# Designing a nanobody against a galactitol phosphotransferase IIB component

The target, bacterial galactitol-specific phosphotransferase enzyme IIB component: MKTYKILVSCGSGIATSTVIANRVKKLCEDNEIDVSIKQVKIVEVEKLAPDYDLIVSSTRVPNTVKTPSIFAISYLTGVNQEATDKEVVSKLKHIVEK

The starting nanobody: QVQLVESGGGLVQAGGSLRLSCAASRSVSDIFLMGWYRQAPGKQRELVADIESSGSTEYADSVKGRFTIARDNAKNTAYLQMNSLKPEDTAVYYCNAIVDDPPVEVLWGQGTQVTVSS

Modelled complex:
């Protein structure tokens, strides 16, 4: 069973990434997907991204980053969170099927 | 502590234009995202447009080509130019700002009514 590596990023505030990380962790548990989450600031993402399967971020990830990424601002605003949940699960299921 | 104040809403005929403004009450260099959401009666609040401090923007498909978001970082102010308005654009429009340094703050305005008559 593979453990998928998720990079959770935010601007400079760690509290933002903690909210997102907790939501993603719960979502993956509910879908029986094994994940390992690392929380980082957006400035570190370009360097670290090649080692990760998915990025979930409160700020937009540069187009130069090849790793799949999700803009998860909904987890902060509370607006349309279920759409973000579906996107996360969908991208992880695509990776798992490979 | 930080408040968002919307202005520019009102009643307009279909095909008309309105310009919404949203100003933050303090100078905060780390408002990384400002945006506009709307909520029509009986519907969920939905994103209309947002803009990062970098200038990167996003628009709902229903408003692309008609609405333009801009921000003035020096004034902590966002603007939404709404052209070619349709009755379907009728809603309360809310400004949103996200401050990501220091502790995260998610700020909402009180809302401004936009009513588009046919």
């Amino acid at each position: 069973m593979k453990t998928y590596k998720i990079l959770v990023s935010c601007g400079s505030g760690i509290a933002t990434s903690t909210v997102i990380a907790n939501r993603v962790k719960k979502l993956c548990e509910d879908n029986e997907i094994d994940v390992s989450i690392k929380q980082v600031k957006i400035v570190e993402v370009e360097k670290l991204a090649p080692d990760y399967d998915l990025i979930v971020s409160s700020t937009r990830v540069p187009n130069t980053v090849k790793t799949p990424s999700i803009f998860a601002i909904s987890y902060l605003t509370g607006v349309n969170q279920e759409a973000t949940d579906k996107e996360v699960v969908s991208k992880l299921k695509h990776i798992v099927e490979k | 502590q930080v408040q968002l104040v919307e202005s520019g809403g009102g009643l307009v005929q279909a095909g008309g234009s309105l310009r919404l403004s949203c100003a933050a009450s303090r100078s905060v260099s780390d408002i990384f995202l400002m945006g506009w959401y709307r909520q029509a009666p009986g519907k969920q609040r939905e994103l209309v447009a947002d803009i990062e401090s970098s200038g990167s923007t996003e628009y709902a498909d229903s408003v692309k080509g008609r609405f333009t978001i801009a921000r003035d970082n020096a004034k902590n102010t966002a603007y939404l130019q709404m052209n070619s308005l349709k009755p379907e654009d009728t809603a309360v429009y809310y400004c949103n700002a996200i401050v990501d340094d220091p502790p995260v703050e998610v700020l909402w305005g009180q809302g401004t009514q936009v009513t588009v008559s046919s």

The target site spans a loop around G13, helical A15, T16 and V19, a loop carrying S58, T59 and R60, and a largely nonpolar patch of F71, I73, L76, T77 and V79. Initially, the binder's CDR1 meets I73, CDR2 faces R60, CDR3 reaches from G13 to L76, and the framework covers T77 and V79.

All structures and outcomes here are computed, not measured. Each variant is compared with the baseline, the best design so far. Mutations are always in the binder, numbered sequentially rather than by an antibody scheme.

## Variant 1

Q: What does D100N do in CDR3?

A: It is predicted to be neutral. Aspartate rests against target G13, whereas uncharged asparagine hydrogen-bonds to neighboring S12. Either small polar residue seems acceptable in this baseline.

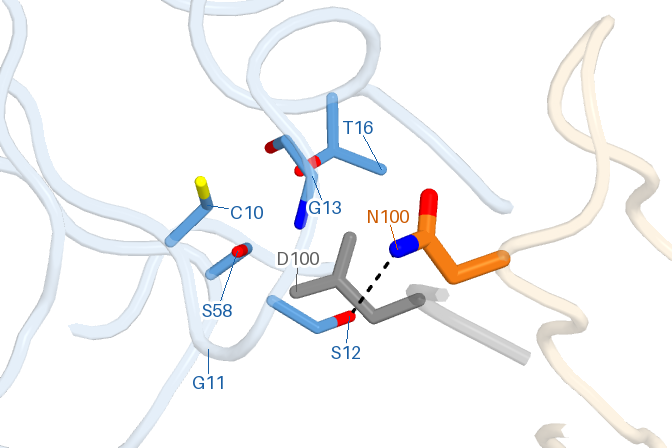
D100N near target S12 and G13, with the old side chain gray, the new one orange and target residues blue. Dashes in these pictures mark polar contacts in a single prediction; the description keeps to bonds found in a majority of the models.

## Variant 2

Q: How does V106I in CDR3 fare?

A: The predicted effect is neutral. Valine grazes target L76 and T77, and the longer isoleucine settles against L76 without evident benefit.

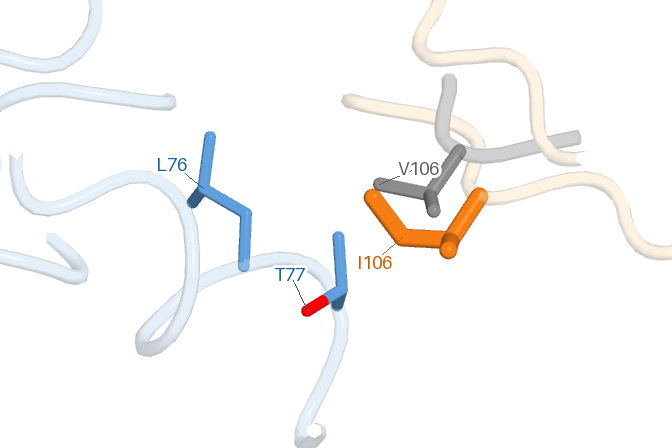
V106I beside target L76 and T77.

## Variant 3

Q: What follows from S56D in CDR2?

A: This is predicted to be neutral. Like serine, aspartate only brushes target R60, forming no salt bridge. Binder D100 gains a hydrogen bond to the target S12 backbone, to no apparent advantage.

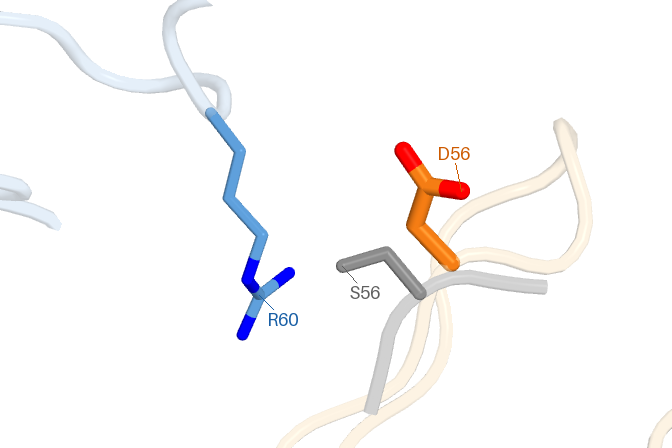
S56D near target R60.

## Variant 4

Q: What happens with D50L in CDR2?

A: The swap is predicted to be neutral. Position 50 trades a salt bridge with target R60 for nonpolar contact with F71 and I73. Binder E58 now pairs with R60 and F32 reaches target G11, which may compensate.

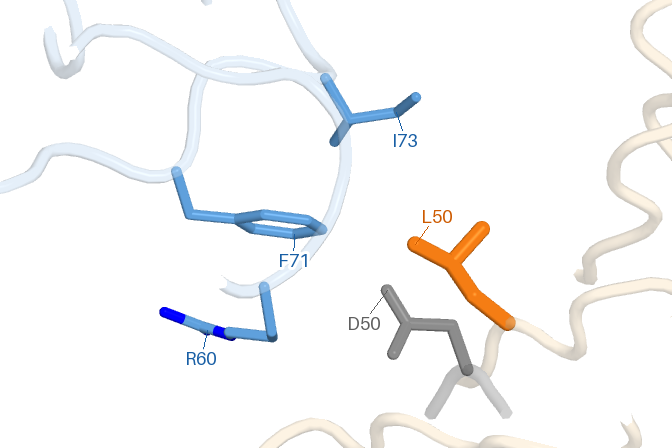
D50L among target R60, F71 and I73.

## Variant 5

Q: How does N96T + D100K in CDR3 compare?

A: The pair is predicted to be deleterious. Previously, N96 skimmed target T77 and D100 met G13. The variant cannot be placed reliably on the target, so contacts offer no explanation and neither mutation can be singled out.

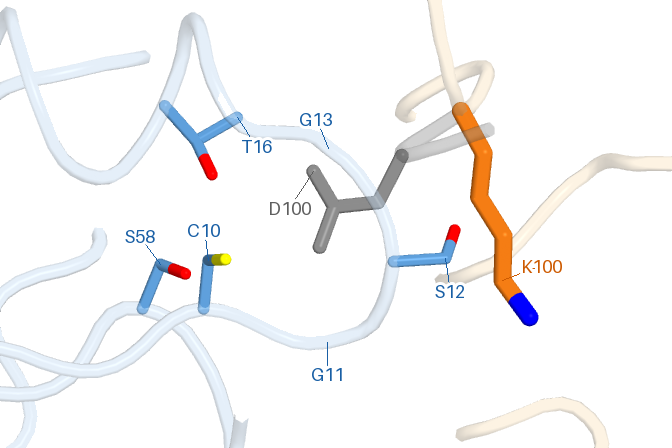
D100K with target C10 to G13, T16 and S58.

## Variant 6

Q: What does F32Q do in CDR1?

A: It is predicted to be strongly beneficial, and becomes the baseline. Phenylalanine lies against target I73, while glutamine hydrogen-bonds to the S58 backbone and rests on T59. Its amide probably suits this polar loop, anchoring CDR1 in a way the ring cannot.

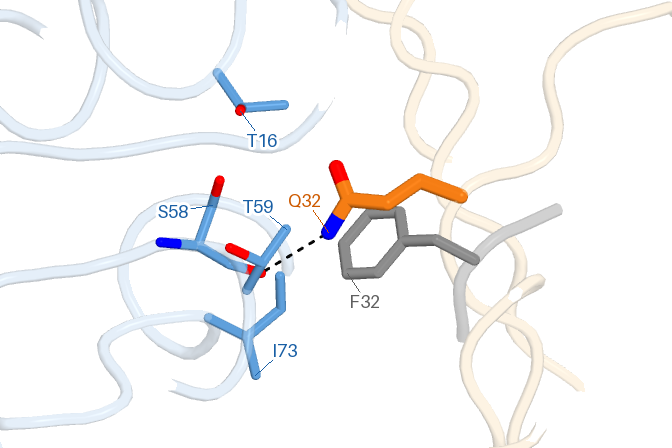
F32Q among target S58, T59 and I73.

## Variant 7

Q: What comes of E58G in CDR2?

A: The mutation is predicted to be beneficial and is carried forward. Glutamate hardly reaches target R60 in this baseline, and the same goes for glycine. Binder L33 gains contact with target F71, while V106 leaves L76 and W108 leaves T77. Removing the side chain may let the binder sit differently.

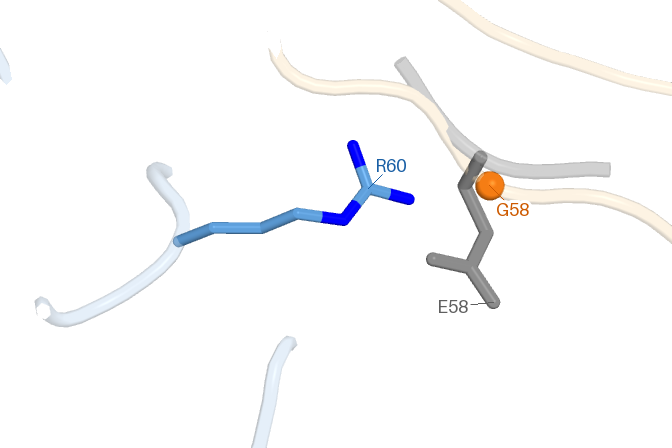
E58G near target R60.

## Variant 8

Q: How does T57S + G58Y in CDR2 fare?

A: Together they are predicted to be deleterious. Position 57 loses its faint contact with target R60, tyrosine lies against that arginine, and binder V106 regains target L76. Bulk at 58 may be unwelcome, but the mutations are not separated.

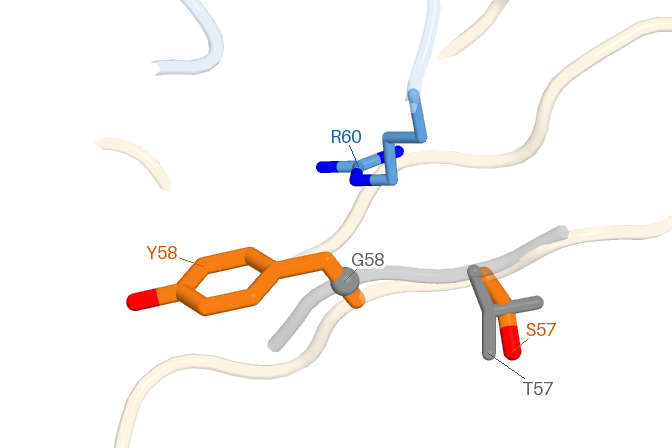
T57S + G58Y near target R60.

## Variant 9

Q: What is the effect of S56G + V104F, in CDR2 and CDR3?

A: The combination is predicted to be neutral. Position 56 stays marginal to target R60. Phenylalanine keeps valine's contacts with target A15 and T16 and adds V19 and L76, but binder E52 loses its R60 salt bridge. These changes may cancel.

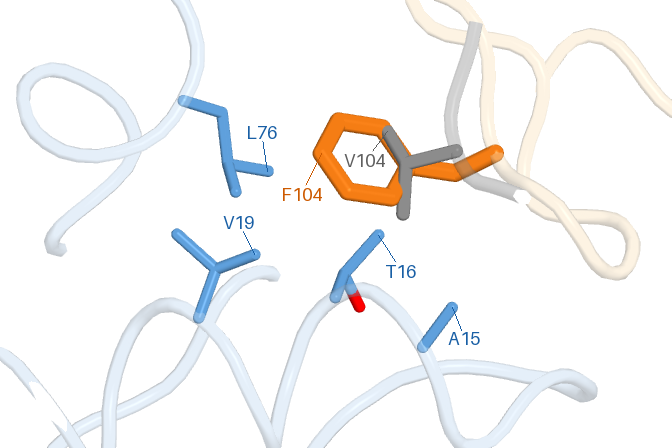
V104F among target A15, T16, V19 and L76.

## Variant 10

Q: What does G58D do in CDR2?

A: It is predicted to be deleterious, although aspartate forms a salt bridge with target R60, which glycine only grazes. Binder V106 and W108 regain target L76 and T77, while L33 loses F71 and E52 loses T59. This largely reverses the shift seen with E58G, suggesting that overall fit outweighs an extra charge pair.

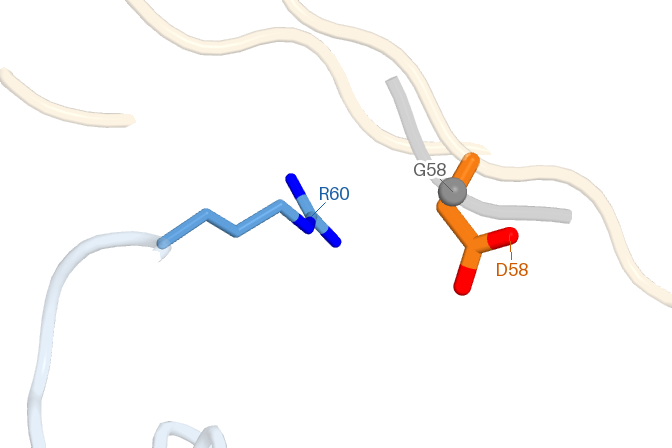
G58D beside target R60.

## Variant 11

Q: How does T57V in CDR2 compare?

A: The prediction is neutral. Both similarly shaped residues only skim target R60, so threonine's hydroxyl seems dispensable.

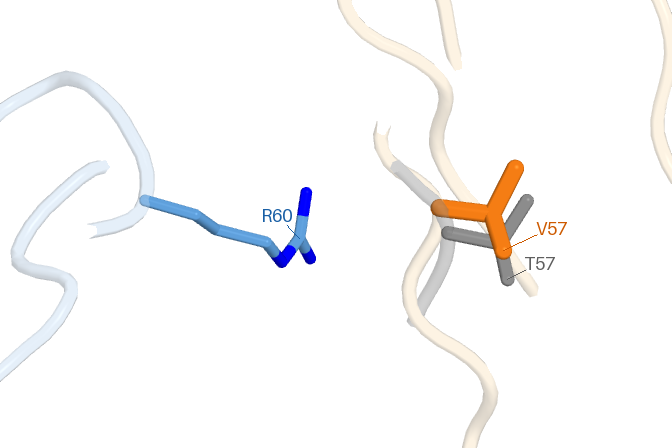
T57V near target R60.

## Variant 12

Q: What follows from P103T in CDR3?

A: This is predicted to be neutral. Proline has no lasting target contact, and threonine merely brushes A15, probably too lightly to matter.

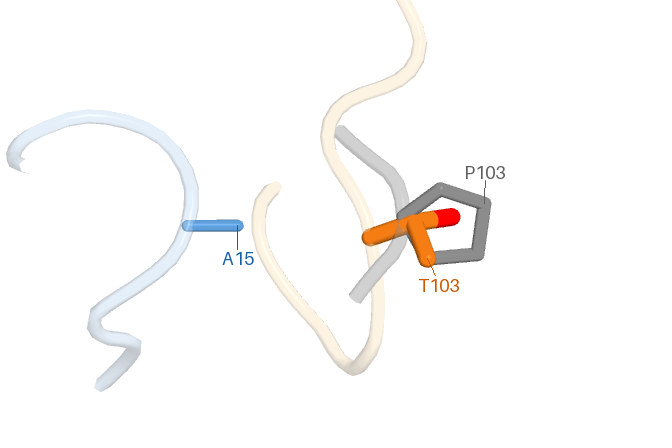
P103T near target A15.

## Variant 13

Q: What happens with T57E in CDR2?

A: It is predicted to be neutral. Despite its negative charge, glutamate stays as marginal to target R60 as threonine.

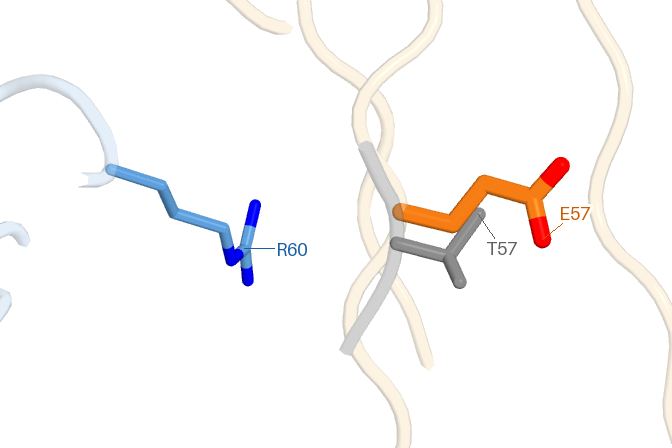
T57E near target R60.

## Variant 14

Q: How does S56K + D101I, in CDR2 and CDR3, fare?

A: The pair is predicted to be beneficial and joins the baseline. Lysine lies against target R60, which serine only skims, perhaps using its hydrocarbon stem despite the like charges. Isoleucine lightly touches target A15, whereas aspartate has no stable contact. Neither mutation is tested alone, so the credit cannot be assigned.

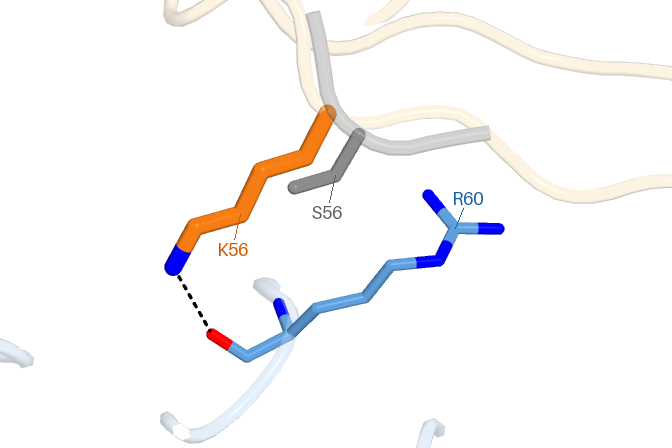
S56K beside target R60.

## Variant 15

Q: What does D100K do on its own in CDR3?

A: It is predicted to be strongly deleterious. In this baseline, D100 nestles against target G13 and T16, hydrogen-bonding to the A15 and T16 backbone and the T16 side chain. A carboxylate suits backbone NH groups near the start of a helix, which likely explains its value. Lysine loses those bonds and meets only S12, and binder Q32 leaves target T59.

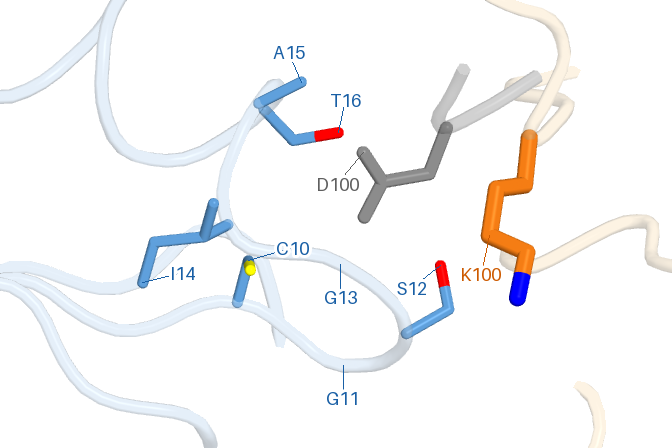
D100K beside target C10 to T16.

## Variant 16

Q: What comes of I98Y in CDR3?

A: The predicted effect is strongly deleterious. Tyrosine retains isoleucine's contacts with target I73 and L76 and hydrogen-bonds to T16 and S58, while binder K56 bonds to the target V61 backbone. However, binder D100 loses its bond to target A15, and P102 loses contact there too. The large ring may displace CDR3.

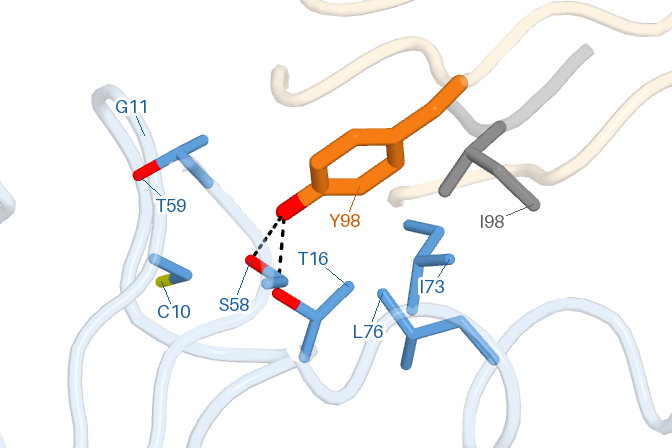
I98Y among target T16, S58, I73 and L76.

## Variant 17

Q: How does G58S + I98V, in CDR2 and CDR3, compare?

A: This pairing is predicted to be strongly deleterious. Serine turns glycine's faint contact with target R60 into a hydrogen bond, while the shorter valine keeps I73 but loses L76. Poorer nonpolar filling, a side chain at 58, or both could be responsible.

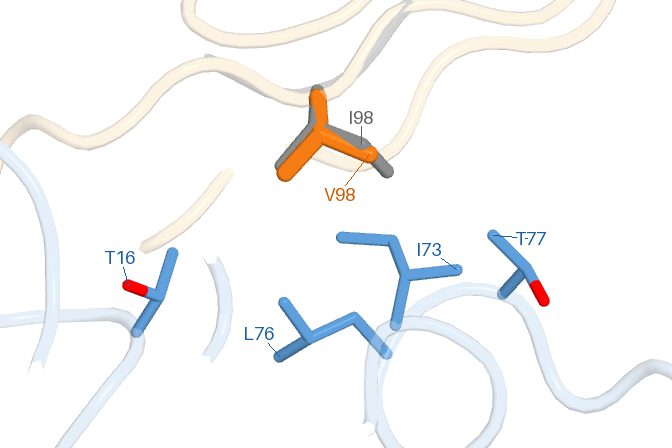
I98V near target I73 and L76.

## Variant 18

Q: What is the effect of D100L in CDR3?

A: It is predicted to be strongly deleterious. Leucine cannot reproduce aspartate's hydrogen bonds to target A15 and T16, and only brushes S12, G13 and T16. Binder Q32 also loses target T59, and P102 loses A15. Since leucine is uncharged, the missing bonds, rather than positive charge alone, probably account for the D100K result too.

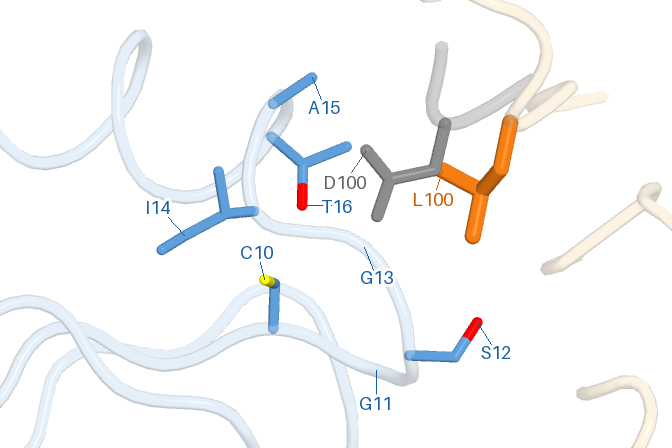
D100L beside target C10 to T16.

## Variant 19

Q: What does L33I do in CDR1?

A: The mutation is predicted to be neutral. Both isomers cover target F71 and I73, and although binder I98 loses I73, this patch seems to accept either shape.

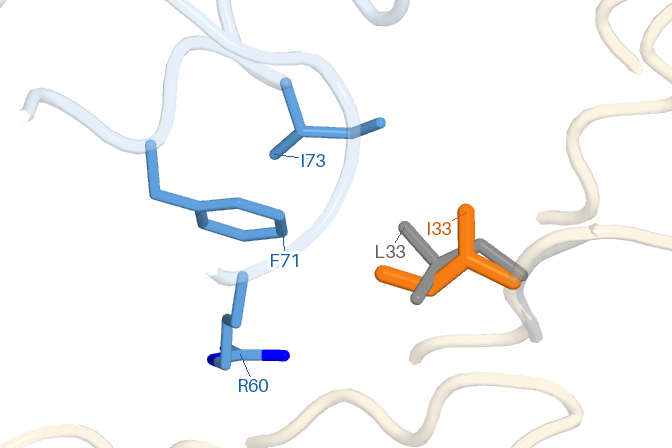
L33I beside target F71 and I73.

## What this target wants

The best design is variant 14, which carries F32Q + S56K + E58G + D101I. It is predicted to be a large improvement on the start, with a confidently modelled interface.

Its sequence: QVQLVESGGGLVQAGGSLRLSCAASRSVSDIQLMGWYRQAPGKQRELVADIESSGKTGYADSVKGRFTIARDNAKNTAYLQMNSLKPEDTAVYYCNAIVDIPPVEVLWGQGTQVTVSS

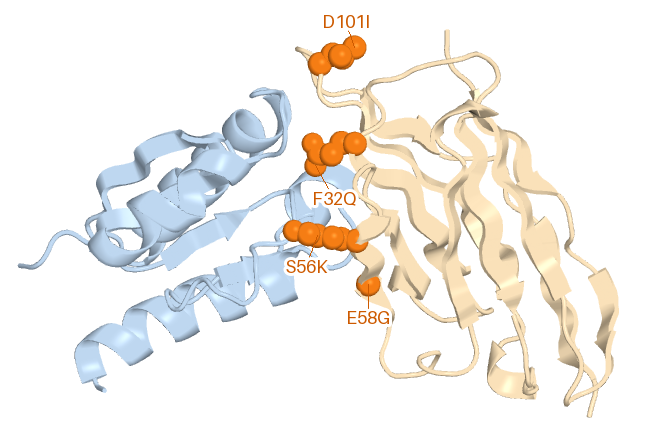
The final complex, with the target pale blue, the binder pale orange and side chains that differ from the start as orange spheres.

The predictions favor polar anchors beside a closely fitted nonpolar patch. Binder Q32 supplies an amide for target S58, and D100 a compact hydrogen-bond acceptor for A15 and T16. Asparagine at 100 is tolerated in the starting design but untested in the final one.

The nonpolar patch suits medium aliphatic side chains: leucine or isoleucine at binder position 33 for target F71 and I73, and isoleucine at 98 for I73 and L76. Binder P102 and V104 cover target A15, while framework Y37 and W108 cover V79.

Around target R60, the predictions favor keeping the binder's acidic D50 and E52, although 50 also tolerates leucine in the starting design. Glycine is preferred at 58, K56 and I101 are supported as a pair, and 57 is permissive.

They argue against lysine or leucine at 100, tyrosine at 98, phenylalanine at 32, and restoring a side chain at 58, even one that forms a salt bridge with target R60.